# Fitting a minibinder to SecB

The surface this binder covered in the models combined a helical face, bearing both hydrophobic and charged side chains, with an acidic stretch near the target's N-terminus. The target was SecB, a protein-export chaperone, from Holospora. Every structure and binding effect here was computed, so however plausible, none is a measurement.

Target sequence: MQQNFQDPLFSGKTSSSFDGEEAVESGDSVDLDLVFQHIVDCSVECPSPFVLSEQDGKEPETQVSVDVAAEGEGEHFQVVIGIRVEMVKDQKPACIIELKYAGYFLIKNASKDMYPFLLYVNCPNILWPSVRNWIRVVTLECGLPGLQLGSIDFTDILRKKIKDSQQSEA

Starting binder, 71 residues: QKYKPFGQLTPIKTKVGSYNVYGNIDLNTGEYEAKMILDKDTGEEIDPKDPKAKPIVEYAEKRAKEWLANQ

The two are predicted to dock like this:
């Protein structure tokens, strides 16, 4: 299993070479560029959209889950937002939408300790408007009012990744 | 002149004592936001919104704005 990037960086095995300089080297030398973006995979199942509009006194629920995956080598990285939207009423699923949306990024002049922040916060923030709009358009095509997702604090997702990697240590 | 009115955020790291402050600065407006503070040696996180983080965030903001002014 080739997960070098995850294990050394999140297990606390960081290099001390960059830390020894103490010079105020800002991120002003970091170049982050989105080279290409595309849908990796998607699915839309909306068999009963009218269930959500029925006037039966029951409240519909929308459940949204978001995750981020990142892989890369050298200066080239793939960042993928995974999102699942499930609209349910009275325990009956009315609509299930899934999307994996990738961006390919060129990252230059970043110190090693910046990669988690760049890959799990900055890069997903760049992709999020595209994902949000895709969900809105697809829900409209499903005969629904159009779901407008709010902003996501990807820092929370990064915190979960850090905690999960720490809990898996032996 | 670029057409990036909403996406001109530049990641910036500022060292404050034993902490690294990871944040973003808007190249157009100069607005700064600290997103994560990690102790360089222990990995301990301080919430940037915690009142205890205020002097750390203020220093990081000052340095980020100084960096921007020199660009």
């Amino acid at each position: 299993m080739q997960q070098n990037f995850q294990d050394p960086l999140f297990s606390g095995k960081t290099s001390s070479s960059f830390d020894g300089e103490e010079a105020v080297e800002s991120g002003d030398s970091v170049d982050l560029d989105l080279v290409f973006q595309h849908i990796v995979d998607c699915s839309v199942e909306c068999p009963s959209p009218f269930v959500l509009s029925e006037q039966d006194g029951k409240e519909p629920e929308t459940q949204v889950s978001v995750d981020v995956a990142a892989e890369g080598e050298g200066e080239h990285f793939q960042v993928v937002i995974g999102i699942r939207v499930e609209m349910v009423k009275d325990q009956k699923p009315a609509c299930i939408i899934e999307l994996k949306y990738a961006g390919y990024f060129l990252i230059k002049n970043a110190s090693k300790d910046m990669y988690p922040f760049l890959l799990y916060v900055n890069c997903p923030n760049i992709l999020w408007p595209s994902v949000r709009n895709w969900i809105r358009v697809v829900t409209l095509e499903c005969g629904l009012p159009g779901l407008q997702l709010g902003s996501i604090d990807f820092t929370d997702i990064l915190r979960k990744k850090i905690k999960d990697s720490q809990q898996s240590e032996a | 002149q670029k057409y990036k009115p909403f996406g001109q955020l530049t990641p910036i790291k500022t060292k404050v004592g034993s902490y690294n402050v990871y944040g973003n600065i808007d190249l157009n407006t100069g607005e700064y936001e600290a997103k994560m503070i990690l102790d360089k040696d222990t990995g301990e996180e301080i919430d940037p919104k915690d009142p205890k983080a205020k002097p750390i965030v203020e220093y990081a903001e000052k340095r980020a704005k100084e960096w921007l002014a020199n660009q």

All substitutions were in the binder. Each design was compared with the baseline, the best design so far, and was carried forward only where stated.

## The binder's strands and loops

The starting binder had no reliable placement on SecB, so its residues had no contacts to assign. The first design combined Asn20→Pro in strand 2, Lys40→Phe in a loop and Arg63→Lys in the helix. With these adopted, the binder was predicted to bind about as before, and its position remained uncertain.

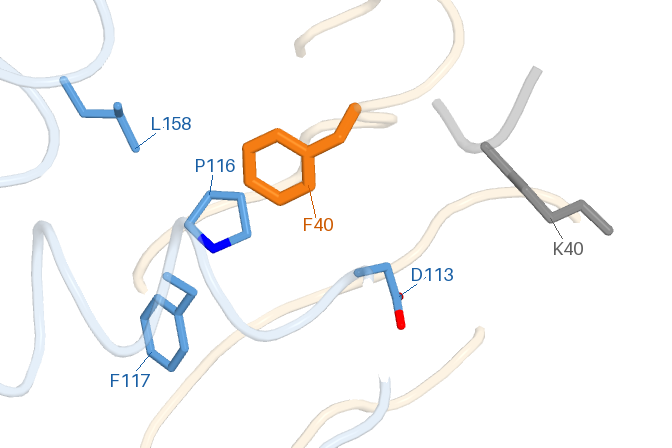
Lys40→Phe near target Asp113, Pro116, Phe117 and Leu158, with the old side chain gray, the new one orange and target residues blue. Here and below, any dashes link polar atoms that lie close in one sampled model; the discussion ignores those that don't recur across predictions.

Lys15→Tyr replaced a flexible, charged side chain in strand 1 with an aromatic ring. Predicted binding went down, with no trustworthy pose to explain why.

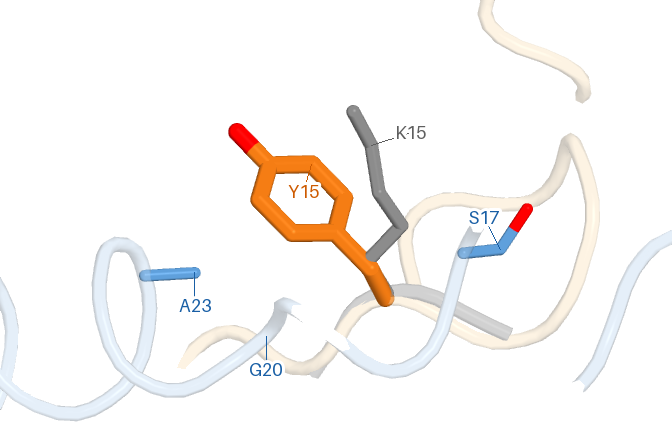
Lys15→Tyr near target Ser17, Gly20 and Ala23.

Next came Ile12→Leu and Lys13→Asn in strand 1, with Gly23→Lys in strand 2. The computed verdict was detrimental. The binder still lacked a defined placement, and no single substitution could be blamed.

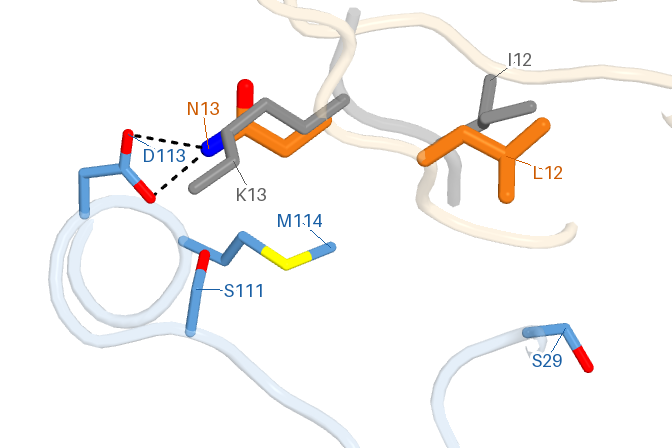
Lys13→Asn and Ile12→Leu near target Ser29, Ser111, Asp113 and Met114.

Pro11→Val in strand 1 was paired with Glu45→Trp in strand 4, removing a rigid ring and a charge. As a result, predicted affinity decreased, again without interpretable contacts.

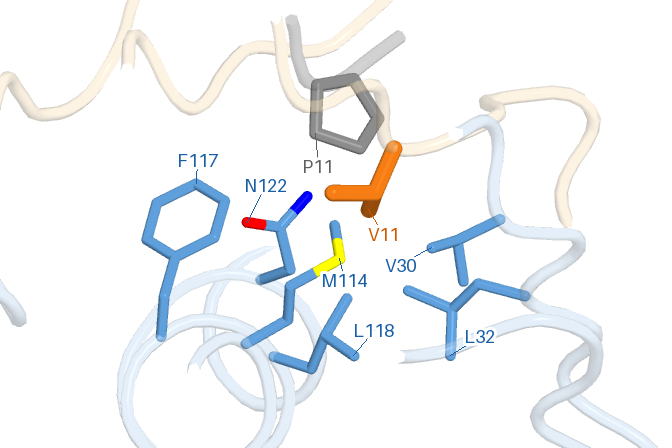
Pro11→Val near target Val30, Met114, Phe117 and Leu118.

Ile12→Lys and Glu45→Lys put positive charges on strands 1 and 4, alongside Arg63→Gln in the helix. The modelled outcome was a loss of binding, and docking stayed unresolved.

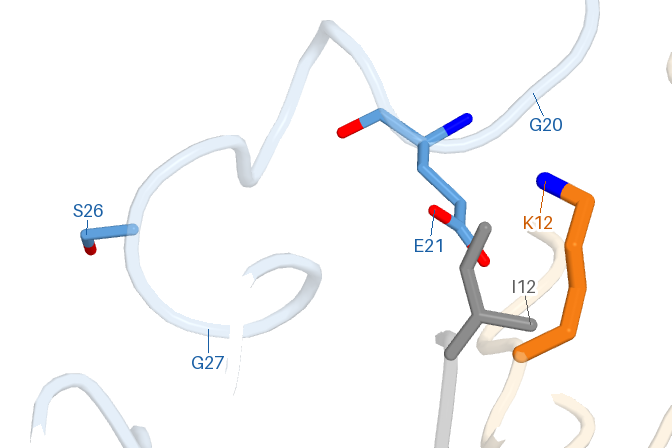
Ile12→Lys near target Gly20, Glu21, Ser26 and Gly27.

Asn20→Ala shortened a strand 2 side chain while Glu45→Arg reversed a charge on strand 4. Under this pair, predicted affinity went down, with no dependable pose to suggest a cause.

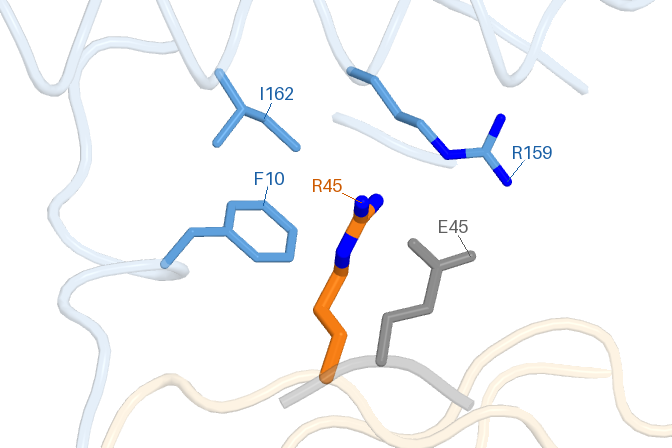
Glu45→Arg near target Phe10, Arg159 and Ile162.

## The helical face and its margins

Met36→Leu changed a strand 3 residue that, like the rest, had no assignable partner. Once it was adopted, the binder was predicted to bind more tightly, and this became the baseline. A credible pose emerged, with Leu36 against target Leu158. Leucine is less flexible than methionine and may have settled this hydrophobic contact more readily.

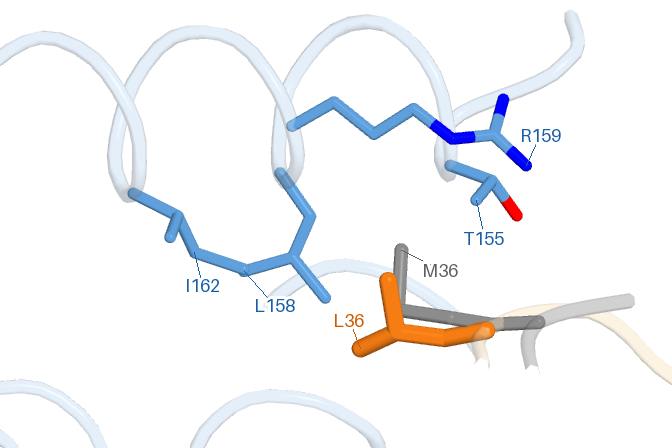
Met36→Leu beside target Thr155, Leu158, Arg159 and Ile162.

Pro11→Asn, Tyr22→Leu and Asn24→Met came together. Pro11 had rested on target Val30, Phe117 and Leu118. Tyr22 had lain against target Asp113, Met114 and Phe117, hydrogen bonding to the aspartate, and Asn24 had hydrogen bonded to target Asn122. Predicted binding fell sharply, and the pose became unreliable. Disturbing so much around target Phe117 was a plausible cause, though the individual effects were inseparable.

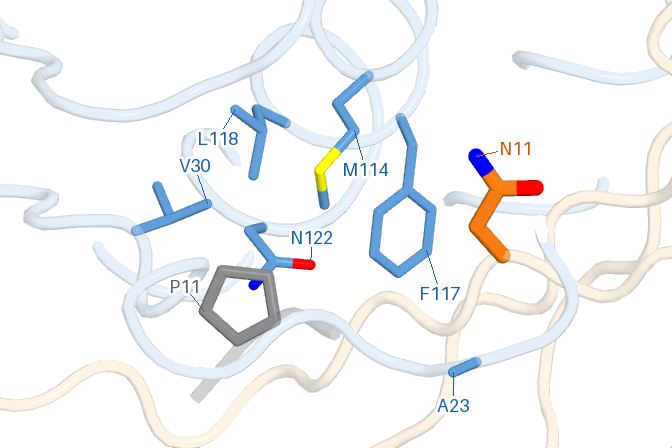
Pro11→Asn, overlaid on the earlier pose, near target Val30, Phe117 and Leu118.

Another design combined Tyr22→Phe, Lys35→Glu and Glu45→Asp. Tyr22 had the contacts just described. Lys35 had touched target Phe117, formed a salt bridge with Asp153 and made a backbone hydrogen bond to Arg159, while Glu45 had paired with that arginine. The computed verdict was inconsequential. Phe22 kept the packing without the hydrogen bond, Glu35 kept only Phe117, and Asp45 bridged to target Arg159 and Lys163. Either the lost polar contacts mattered little or the new one offset them.

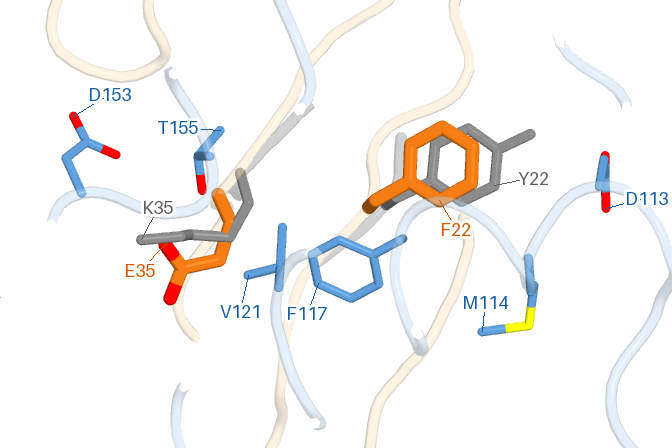
Lys35→Glu and Tyr22→Phe near target Asp113, Met114, Phe117 and Asp153.

Thr14→Asn, Lys15→Pro and Leu38→Ile followed. Thr14 had leaned on target Val24, Lys15 had grazed Glu22 and Ala23, and Leu38 had met Ile162. Predicted affinity held. The binder shifted, Asn14 and Pro15 found no lasting partners, Ile38 only brushed target Ile162, and binder Lys35 lost its salt bridge. These contacts were apparently dispensable in that baseline.

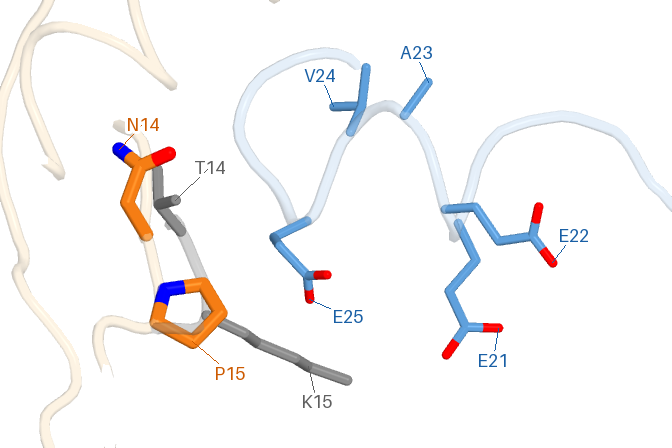
Lys15→Pro and Thr14→Asn along target Glu21 to Glu25.

Glu45→Ala removed the carboxylate paired with target Arg159, while Pro55→Glu altered a helix residue with no regular target contact. The modelled outcome was a loss of binding, and the placement turned uncertain. The missing salt bridge, a change to the binder's helix, or both could have been responsible.

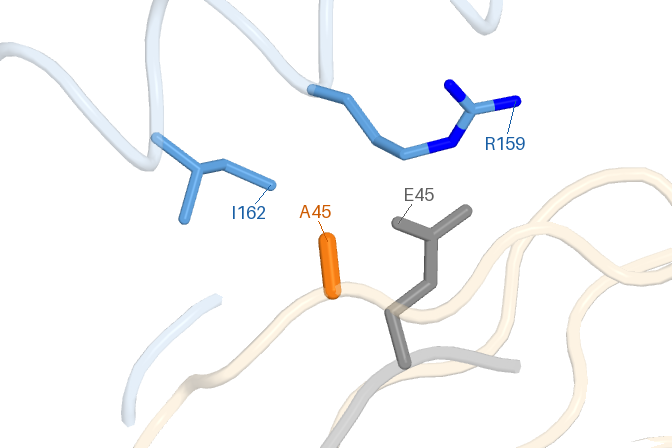
Glu45→Ala beside target Arg159 and Ile162.

Glu45→Ala was then combined with Asn24→Tyr, at the position that had hydrogen bonded to target Asn122. Under this pair, predicted affinity rose greatly, giving a new baseline. Tyr24 kept a hydrogen bond to Asn122 and packed against both it and target Phe117, while Ala45 nestled against target Arg159 and Ile162. The binder shifted, with its Pro11 gaining a backbone hydrogen bond to target Gly27, although its Lys13 and Tyr22 lost hydrogen bonds. Tyrosine's combination of ring and hydroxyl plausibly suited this mixed patch, but neither substitution was tested alone. The salt bridge at position 45 was evidently not essential.

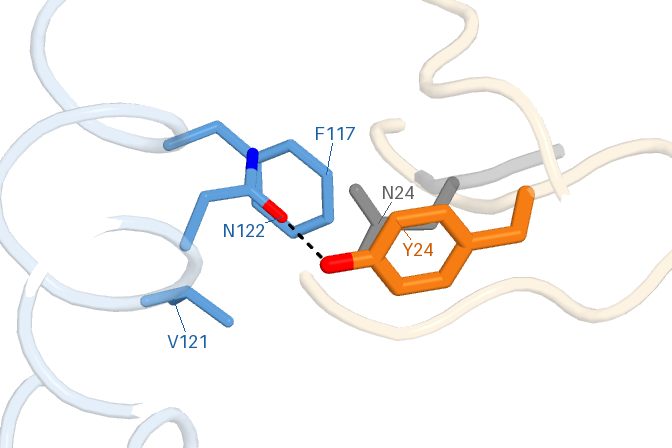
Asn24→Tyr beside target Phe117, Val121 and Asn122.

## The target's edge strand and the neighboring contacts

Ile12→Val trimmed a methyl group from a side chain resting on target Val24. With it adopted, the binder was predicted to bind more loosely. Val12 only skimmed target Val24, Glu25 and Ser26, suggesting that isoleucine's extra reach mattered.

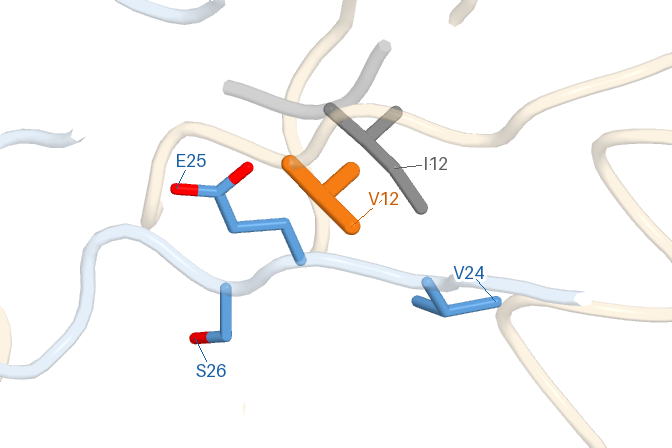
Ile12→Val beside target Val24, Glu25 and Ser26.

Trp67→Leu changed a helix residue that had covered target Val24 and Ser26. Predicted binding dropped steeply, and no convincing pose remained. Leucine probably could not replace the broad indole surface that held this strand.

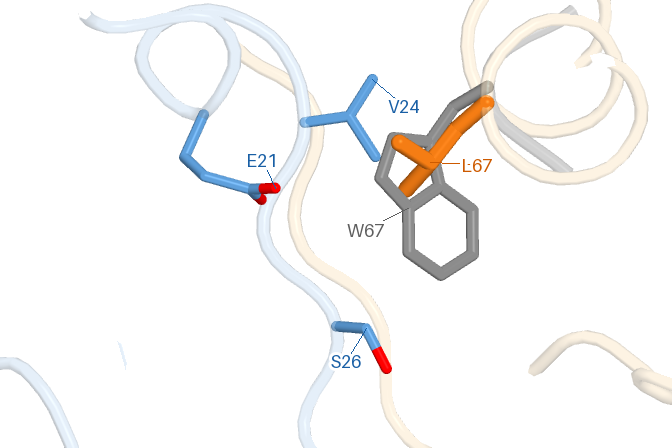
Trp67→Leu, overlaid on the earlier pose, near target Glu21, Val24 and Ser26.

Lys35→Ile altered a residue that now touched target Phe117 and made a backbone hydrogen bond to Thr155. The computed verdict was strongly detrimental. Ile35 packed against target Phe117, Thr155, Leu158 and Arg159, but the hydrogen bond vanished and the binder moved, pulling its Pro11 off Phe117 and its Tyr22 off Met114. Since glutamate had been tolerated in an earlier combination, the trouble was more likely isoleucine's branched, nonpolar shape than the lost positive charge.

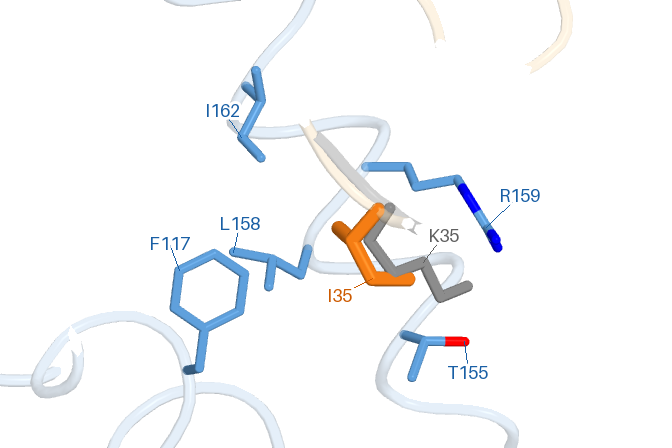
Lys35→Ile near target Phe117, Thr155, Leu158 and Arg159.

Thr14→Met lengthened a side chain that had only lightly touched target Ala23 and Val24. As a result, predicted affinity decreased severely. Met14 packed on Val24 and some contacts appeared elsewhere, but binder Lys15 lost its packing and backbone hydrogen bond with target Ala23, and binder Lys35 lost its bond to Thr155. The longer side chain may have disturbed the strand pairing.

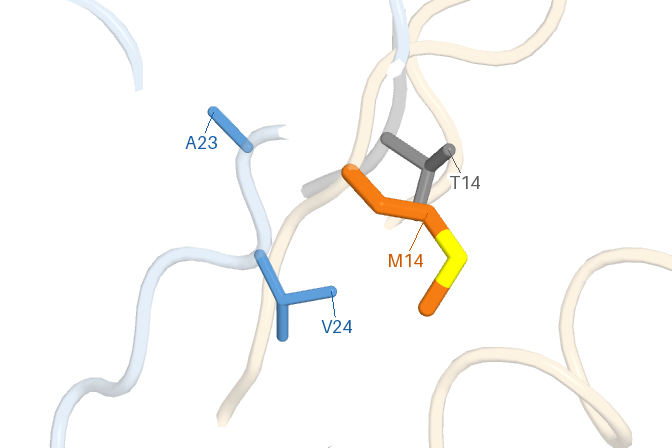
Thr14→Met beside target Ala23 and Val24.

Gln8→Asp, Lys13→Asn and Thr14→Val were made together. Gln8, in a loop, had no stable partner. Lys13 had paired backbones with target Glu25 and formed salt bridges with Glu25 and Asp113, and Thr14 had grazed Ala23 and Val24. The modelled outcome was a gain in binding, and this became the baseline. Asp8 stayed free, Asn13 kept the backbone pairing and hydrogen bonded to target Glu25, and Val14 packed on target Val24. Binder Lys15 took over the salt bridges, while binder Tyr22 and Leu36 each lost some packing. Valine plausibly offered a nonpolar contact without methionine's length, though the credit could not be divided.

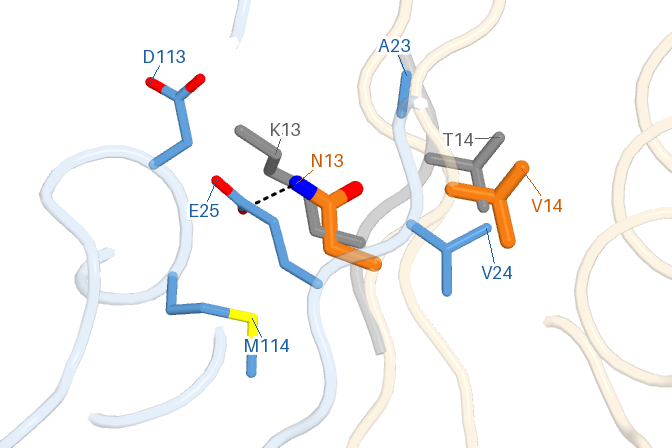
Lys13→Asn and Thr14→Val near target Ala23, Val24, Glu25 and Asp113.

Gln1→Arg changed the binder's first residue, which had brushed target Leu32 and Asp33. Predicted affinity held steady. Arg1 made no persistent contact, probably because the chain end was too mobile to exploit the nearby aspartates.

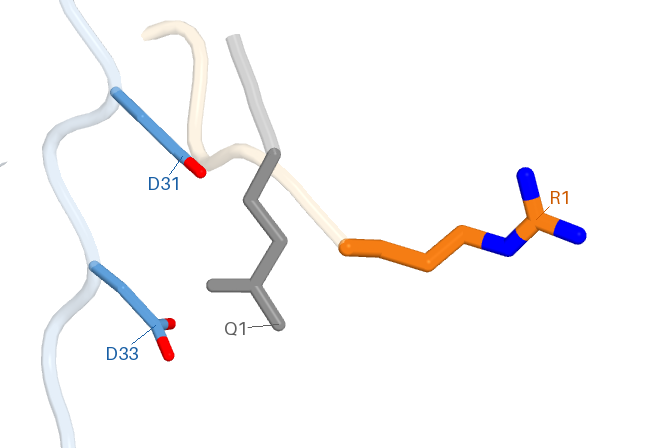
Gln1→Arg near target Asp31 and Asp33.

## What SecB wants from a binder

The best design carried Gln8→Asp, Lys13→Asn, Thr14→Val, Asn24→Tyr, Met36→Leu and Glu45→Ala. It had a confidently modelled interface and was predicted to bind far better than the start.

Final binder: QKYKPFGDLTPINVKVGSYNVYGYIDLNTGEYEAKLILDKDTGEAIDPKDPKAKPIVEYAEKRAKEWLANQ

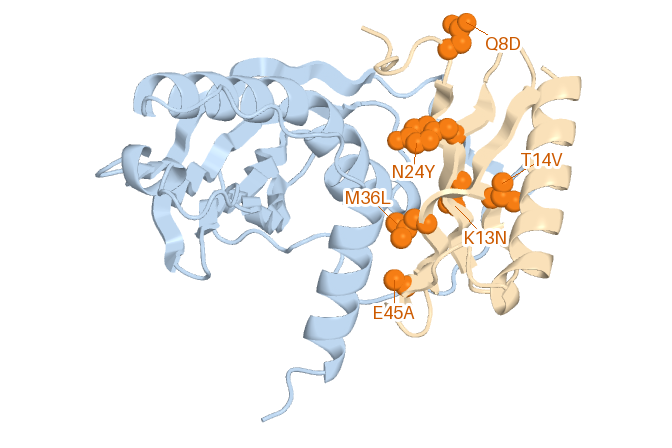
The final complex, with the target pale blue, the binder pale orange and side chains that differ from the start as orange spheres.

The predictions favored pairing the binder's first strand with the backbone of target Ala23, Glu25 and Gly27. Target Val24 was best covered by binder Ile12, a compact Val14 and the large Trp67 ring, while binder Lys15 complemented target Glu25 and Asp113.

On the helical face, the models favored surrounding target Phe117 with binder Pro11, aromatic rings at 22 and 24, and a long, polar-tipped side chain at 35. Tyrosine at 24 also supplied a hydrogen bond to target Asn122. Leucine was preferred to methionine at binder position 36, although it had no direct target contact in the end. Alongside Tyr24, alanine sufficed at 45, with binder Asp47 pairing with target Arg159.

The predictions argued against shrinking binder Ile12 or Trp67, and against methionine at 14 or isoleucine at 35. Those last substitutions warned that extra hydrophobic contact can be a poor trade when it costs backbone hydrogen bonds.